Researcher: The target is thioredoxin, with this sequence: MLVHPVKDETFREEVLNHNLPVLVDFWAPWCGPCRMVSSIVDQVAEEYAASIKVVKVNTDENPSTASEYGIRSIPTLMIFKDGQRVDTVIGAVPRTTLSNTLSKYIK

The starting minibinder is: GYSVDDDPNGNRVYRFFFILDGKVIFELIVRRKGGKLTPKIKILDPKIKIQSATPKKDHVDVAFKTKDGDVFQTVVLLDDNR

The two are predicted to dock like this:
């Protein structure tokens, strides 16, 4: 599985302490637009598997992480590099938008 | 941009400033009265066109379009449901 769930308890280790850029998908099961973006995130995870780590955070189950990063709408995709949030993409976006955003941090 | 207040009648009012590329593009104002959400949008960037703001029980579904034709779909979360 290329996209795996991360919880409040493991977020620092899985995202902040990781040595590659990390794409984080903040979502919830009841969110229609979140389901639309999920397939795009799966495709990107496969395409960039050697260059990025991709995780998902269920905001219903992980309120501390959602609150810490000010998640006020979903889906929200965040890019972390070297322990820092470097970019945010709001809403269900086309694959090319996501790929173009990620390309800024892979090289 | 986020705030939560009560109006003089005790109804909860949520205010969200949406930022795209460092610029505030619209404000979503949501009033909760008797469990019903009433959204209102104030467009701040004239290049943005709101396509819908649909209230649900504990969130608001928003769709908007930029000048370049990109469509953004998002679900705005309310604090008292998290």
């Amino acid at each position: 599985m290329l996209v795996h769930p991360v919880k409040d308890e493991t977020f620092r280790e899985e995202v902040l302490n990781h040595n590659l850029p990390v794409l984080v998908d903040f979502w919830a099961p009841w969110c229609g637009p979140c389901r639309m973006v999920s397939s795009i995130v799966d495709q990107v995870a496969e395409e960039y598997a050697a260059s990025i780590k991709v995780v998902k955070v269920n905001t219903d189950e992980n309120p501390s992480t959602a609150s810490e990063y000010g998640i006020r709408s979903i889906p929200t995709l965040m890019i972390f590099k070297d322990g820092q949030r470097v970019d945010t993409v709001i809403g269900a976006v086309p694959r090319t938008t996501l790929s173009n955003t990620l390309s800024k941090y892979i090289k | 941009g986020y705030s939560v207040d009560d109006d003089p009648n005790g109804n909860r009012v949520y205010r969200f400033f949406f930022i795209l590329d460092g610029k505030v593009i619209f404000e979503l104002i949501v009033r909760r009265k008797g469990g019903k959400l009433t959204p209102k949008i104030k467009i701040l960037d004239p290049k943005i066109k709101i396509q819908s703001a649909t209230p649900k029980k504990d969130h608001v579904d928003v769709a908007f379009k930029t000048k370049d034709g990109d469509v953004f779909q998002t679900v705005v979360l309310l604090d008292d449901n998290r």

Modeller: Every structure and binding outcome here comes from computation rather than experiment.

Researcher: The first round is L77Y in the binder. Is this variant predicted to bind more or less avidly than the start?

Modeller: Less avidly, so the start remains our reference. Binder L77 rests against target W30, R72 and I74, and its backbone hydrogen-bonds to that of R72. With tyrosine, the binder cannot be placed reliably. The larger ring may not fit where leucine does.

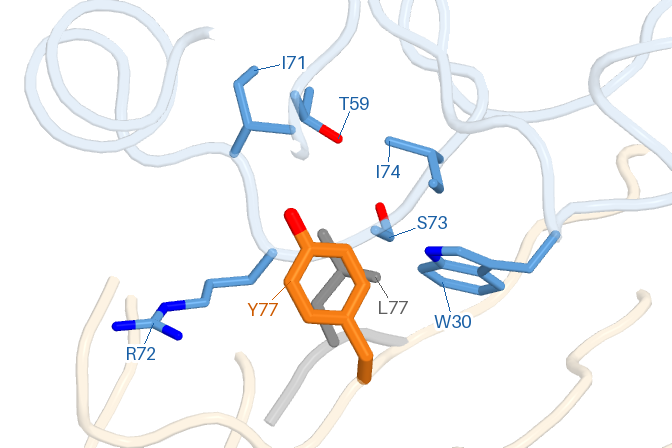
L77Y with target W30, R72, S73 and I74, showing the old side chain in gray, the new in orange and target residues in blue. These views use one predicted model apiece and draw its polar contacts as dashes; some don't hold up in repeat predictions, and the text doesn't count them.

Researcher: Do F18Q and R82K together weaken or strengthen the modelled grip?

Modeller: They strengthen it, and both enter the reference. On the binder's second strand, F18 grazed target S73, whereas Q18 grazes target I90. At its tail, R82 had no lasting contact, while K82 makes a hydrogen bond through its backbone to target R72. Binder F16 also settles against target S73. Neither mutation can be credited alone.

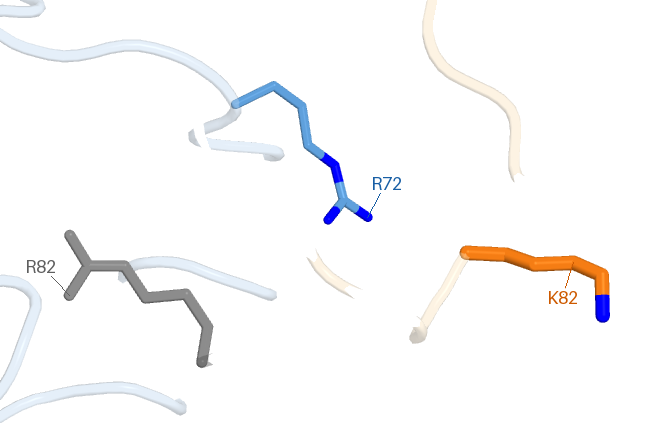
R82K near target R72, with the old binder laid onto the new pose.

Researcher: Up, down or flat: predicted binding after V76F?

Modeller: Up, and it is kept. On the binder's seventh strand, valine only brushed target R72 and S73; phenylalanine lies against S73, probably helped by its longer reach. Binder F16 loses S73, but Q18 now hydrogen-bonds to the backbone of target I90, and binder D70 and T74 meet target P94 and G91, respectively.

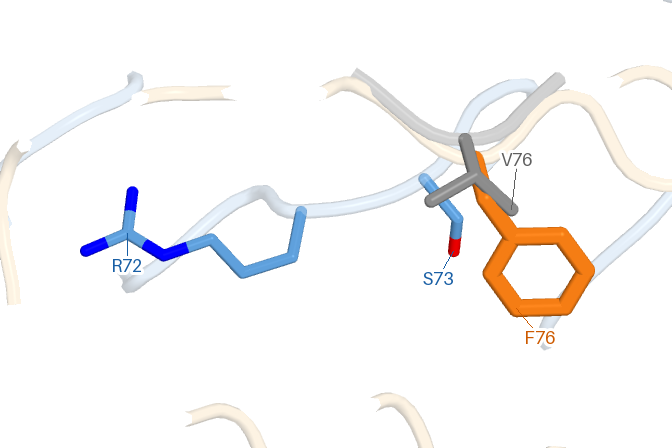
V76F with target R72 and S73.

Researcher: Is Q18T expected to give the target a stronger partner than the reference?

Modeller: No, a much weaker one. The hydrogen bond to target I90 disappears, presumably because threonine is too short to reach it. Binder D70 and F72 also lose target P94, and binder T74 loses target G91.

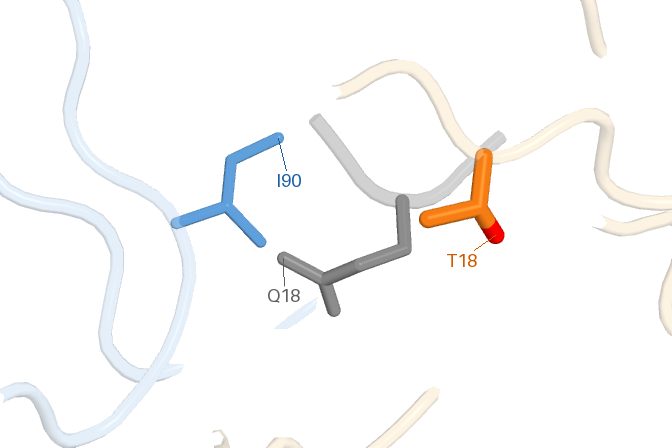
Q18T with target I90.

Researcher: How does I19T affect computed binding: up, down or flat?

Modeller: Down. Either residue only skims target I90, so the contacts don't explain it. A smaller, polar side chain might support the binder's second strand less well.

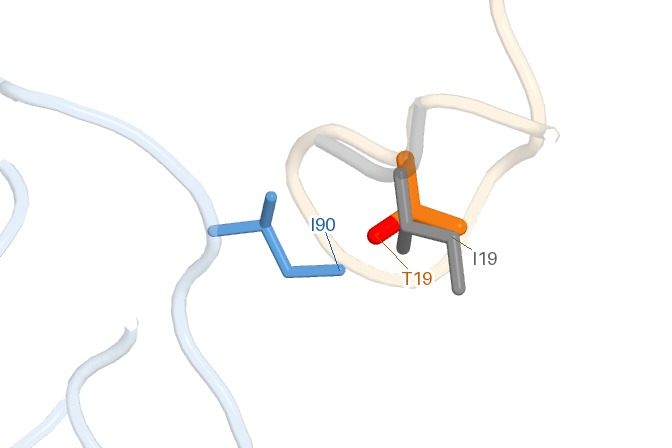
I19T with target I90.

Researcher: Is V60L predicted to strengthen or weaken binding?

Modeller: To weaken it greatly. Neither residue, on the binder's sixth strand, holds a target contact. Yet binder F72, V75 and L77 lose target P94, I74 and S73, respectively, suggesting that the extra bulk disturbs the strand carrying them.

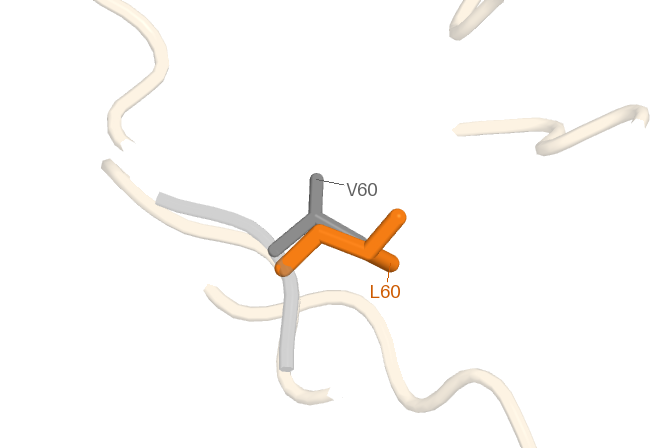
V60L, with no target residue close enough to be drawn.

Researcher: Should we expect V75N to bind more or less avidly than the reference?

Modeller: Far less avidly. Binder V75 nestles among target W30, P33 and I74, and pairs with the I74 backbone. Asparagine leaves the binding arrangement uncertain; its polar amide is probably a poor match for that nonpolar patch.

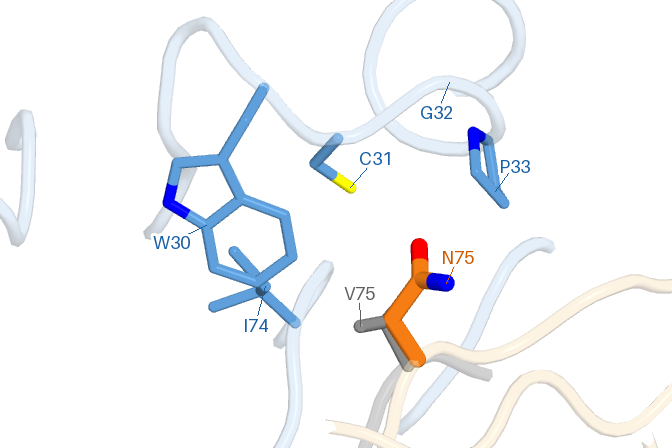
V75N with target W30, P33 and I74.

Researcher: Does K82W loosen or tighten the predicted grip?

Modeller: It loosens it. The binder's last residue trades its backbone hydrogen bond to target R72 for a glancing contact, and binder D79 loses its salt bridge to the same arginine. The bulky indole may displace the tail.

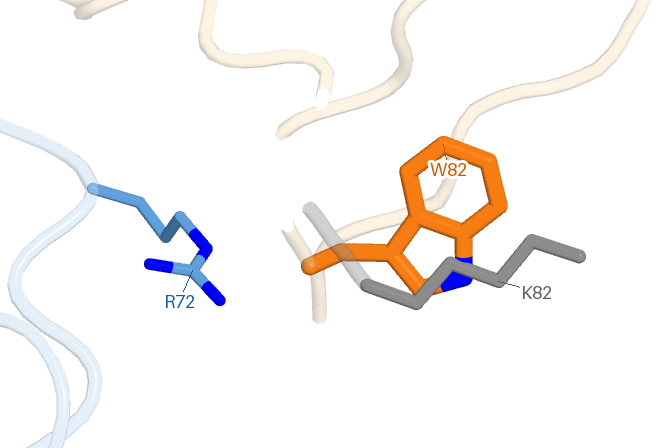
K82W with target R72.

Researcher: Up, down or flat: modelled binding after Y2D?

Modeller: Flat, so the reference keeps Y2. Both residues lean on target R72 from the binder's first strand. Binder D79 and K82 lose their bonds to that arginine, and the contacts don't show why this costs so little.

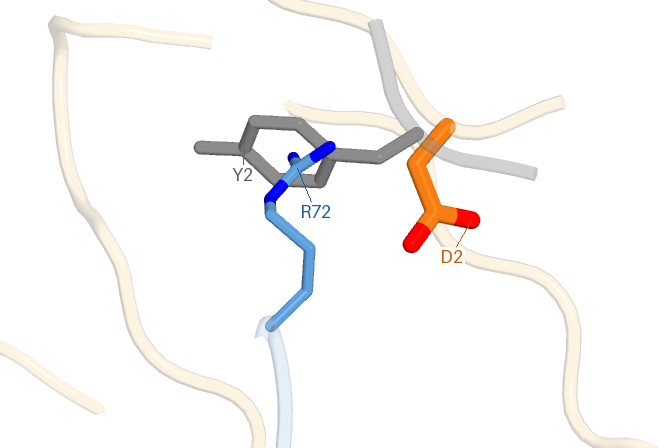
Y2D with target R72.

Researcher: Do I41V and Q73H make a stronger predicted partner for the target?

Modeller: No, a weaker one. Position 41, on the binder's fourth strand, has no persistent target contact either way. Binder H73 keeps glutamine's contact with target P33 and its backbone pairing with A92, and adds target M36. Nothing there explains the decline, and this round cannot separate the mutations.

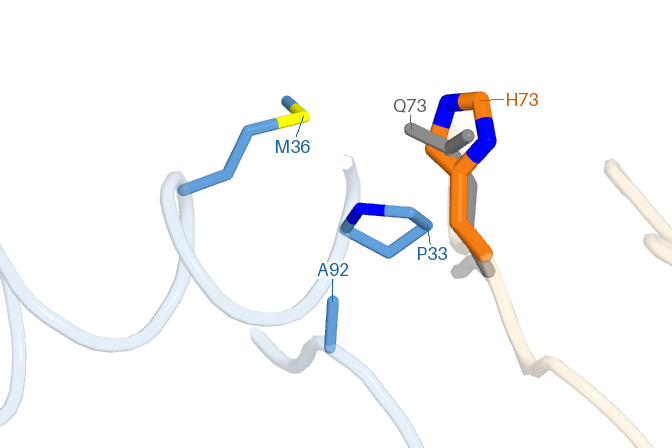
Q73H with target P33, M36 and A92.

Researcher: Which way does F72V move computed binding: up, down or flat?

Modeller: Sharply up, and this becomes the reference. On the binder's seventh strand, phenylalanine lay against target V93 and P94; valine meets G91 and V93. A compact, branched side chain favors strand geometry and may sit more snugly against this target loop.

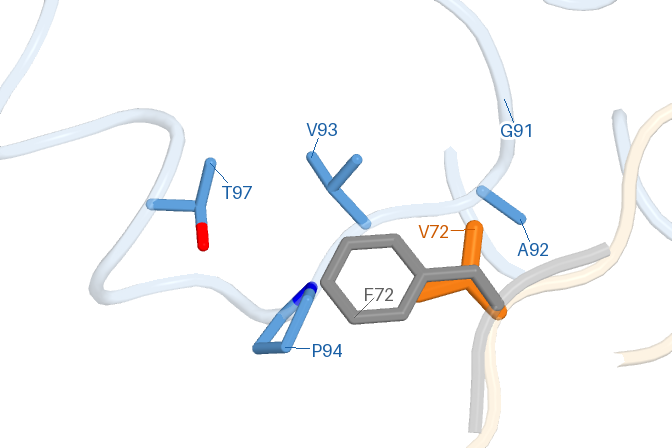
F72V with target G91, V93 and P94.

Researcher: Are I19M and D70I together predicted to strengthen or weaken binding?

Modeller: To weaken it severely. Binder M19 loses the faint contact with target I90. Binder D70 rested on target P94, whereas isoleucine only grazes it and A92. The binder shifts, moving its V72 from target G91 and V93 to P33 and M36, and breaking its Q18 hydrogen bond. Either mutation could be responsible.

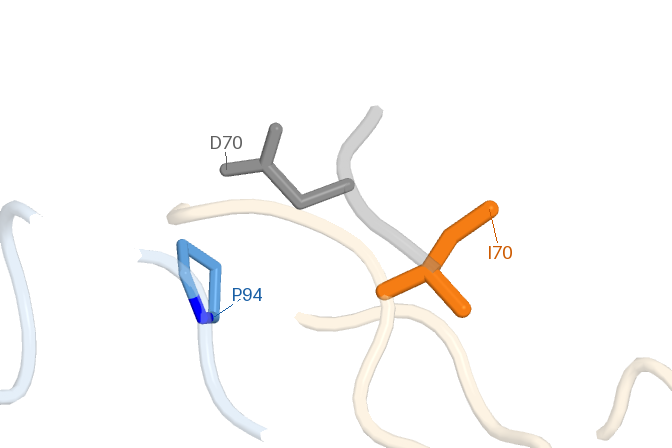
D70I with target P94.

Researcher: With Y2D and I19E, is the binder modelled to bind more or less avidly?

Modeller: Less avidly. Binder D2 forms a salt bridge with target R72, and position 19 now brushes that arginine instead of target I90. But binder Q18, T74 and V75 lose contacts with target I90, G91 and I74, respectively. Those losses may outweigh the new charge pair.

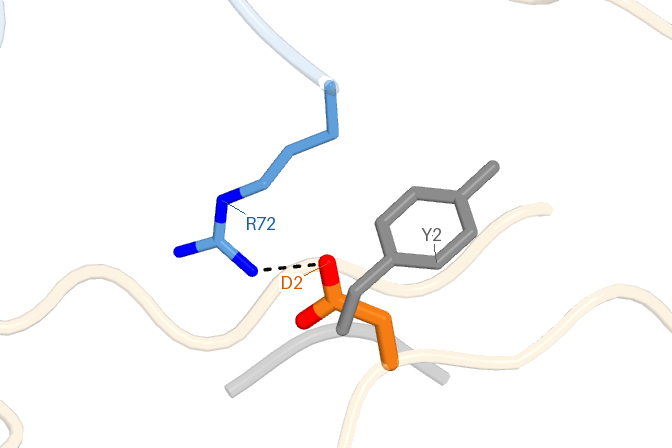
Y2D with target R72.

Researcher: Does F76D weaken or strengthen the expected grip?

Modeller: It weakens it drastically. The binder's ring covered target S73; with aspartate, no dependable placement emerges. A short, charged side chain probably gives up that packing, and aspartate generally suits strands poorly.

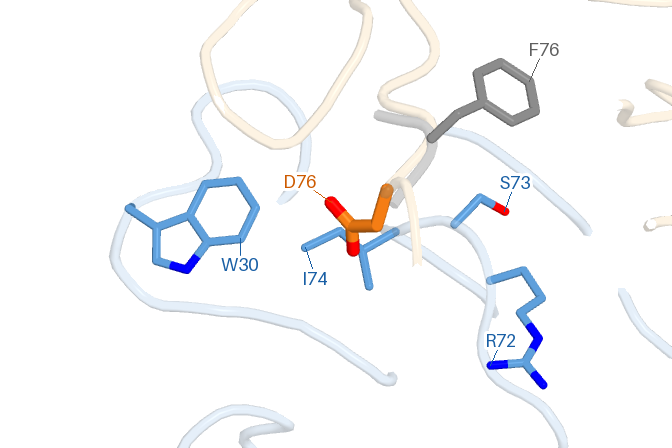
F76D laid onto the earlier design's pose, with target W30, R72, S73 and I74.

Researcher: Up, down or flat: predicted binding after Q73H alone?

Modeller: Flat, so Q73 stays. Histidine again keeps target P33 and A92 and adds M36, while binder I19 closes onto target I90. Extra contacts need not help. This hints that I41V caused the earlier decline, though the reference has since changed.

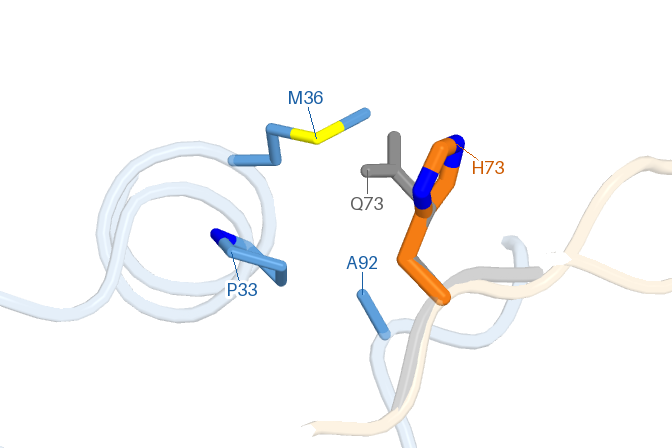
Q73H with target P33, M36 and A92.

Researcher: Is Y2D alone, on the present reference, expected to make a stronger partner?

Modeller: No, a far weaker one. Binder D2 stays against target R72 and adds a salt bridge, but the binder slides. Its V72 leaves target G91 and meets P33 and M36, while its Q18 and D70 lose target I90 and P94. Y2D was neutral before F72V, so its effect appears to depend on the rest of the binder.

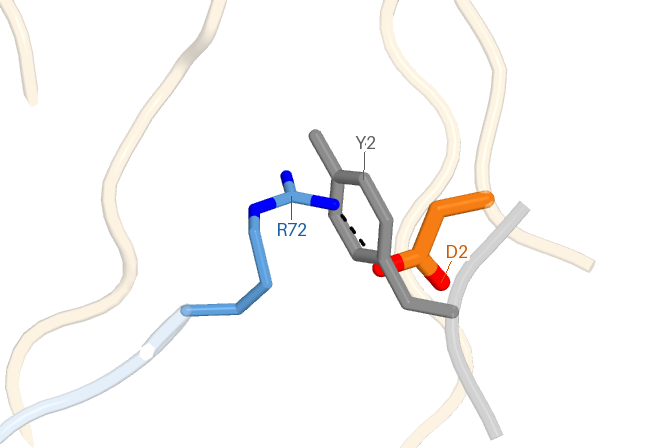
Y2D with target R72.

Researcher: How do F17Y and V72A affect modelled binding: up, down or flat?

Modeller: Steeply down. On the binder's second strand, position 17 loses its light touch on target I90. The binder shifts, and its residue 72 exchanges target G91 and V93 for P33, M36 and backbone pairing with target A92. Binder Q18, D70 and Q73 all lose contacts. This suggests the seventh strand slips along the target, though neither mutation is isolated.

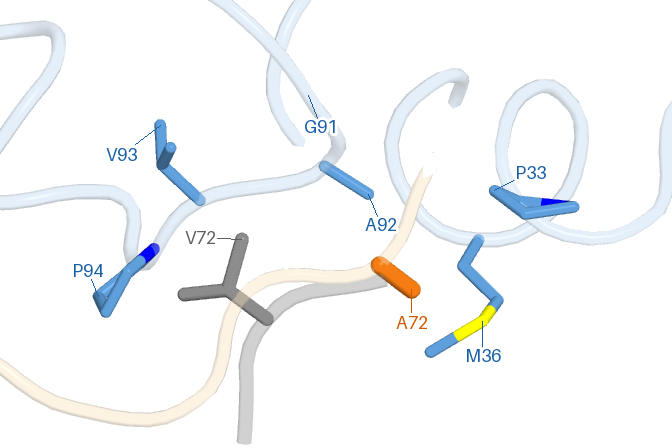
V72A with target P33, M36, G91, A92 and V93.

Researcher: Is Q18I predicted to strengthen or weaken binding?

Modeller: To weaken it. Isoleucine's side chain cannot hydrogen-bond to target I90, and as with threonine, that loss probably matters. Binder Q73 gains target M36 and binder T74 bonds to the target I74 backbone, but binder T74, V75 and L77 lose packing against target G91, I74 and S73.

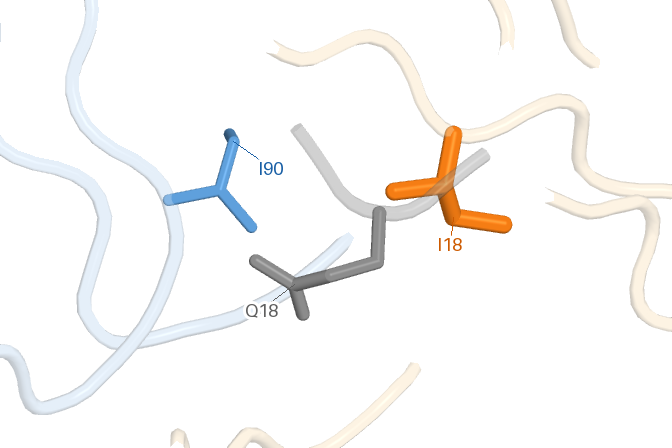
Q18I with target I90.

Researcher: Which design comes out best overall?

Modeller: The one carrying F18Q, F72V, V76F and R82K, predicted to bind far better than the start: GYSVDDDPNGNRVYRFFQILDGKVIFELIVRRKGGKLTPKIKILDPKIKIQSATPKKDHVDVAFKTKDGDVVQTVFLLDDNK

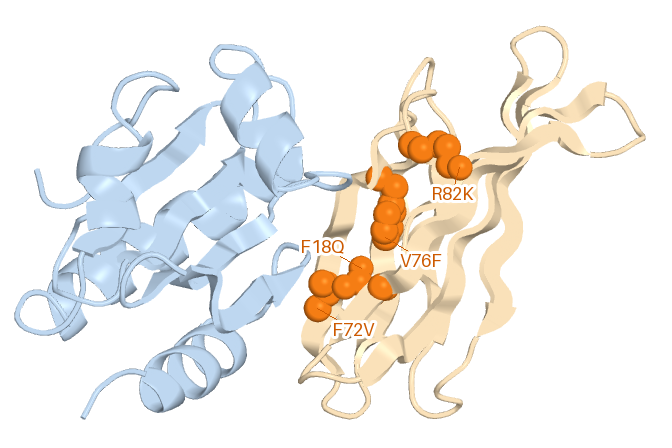
The whole final complex, with the target pale blue, the binder pale orange and side chains that differ from the start as orange spheres.

Researcher: What does this target want from a binder?

Modeller: The predictions favor a binder strand whose positions 73, 75 and 77 pair with the backbone of target A92, I74 and R72. Along it, they prefer valine at 72 against target G91 and V93, nonpolar V75 and L77 against target W30 and I74, and phenylalanine at 76 over target S73. Binder position 73 accepts glutamine or histidine.

Around that strand, they favor a long hydrogen-bonding side chain, glutamine, at binder position 18 to reach target I90, with binder Y2, D79 and K82 gathered around target R72. In the binder, they disfavor asparagine at 75, aspartate at 76, threonine at 19, and extra bulk at 60, 77 or 82. They also count against changes that shift the binder along the target, even when a new salt bridge forms.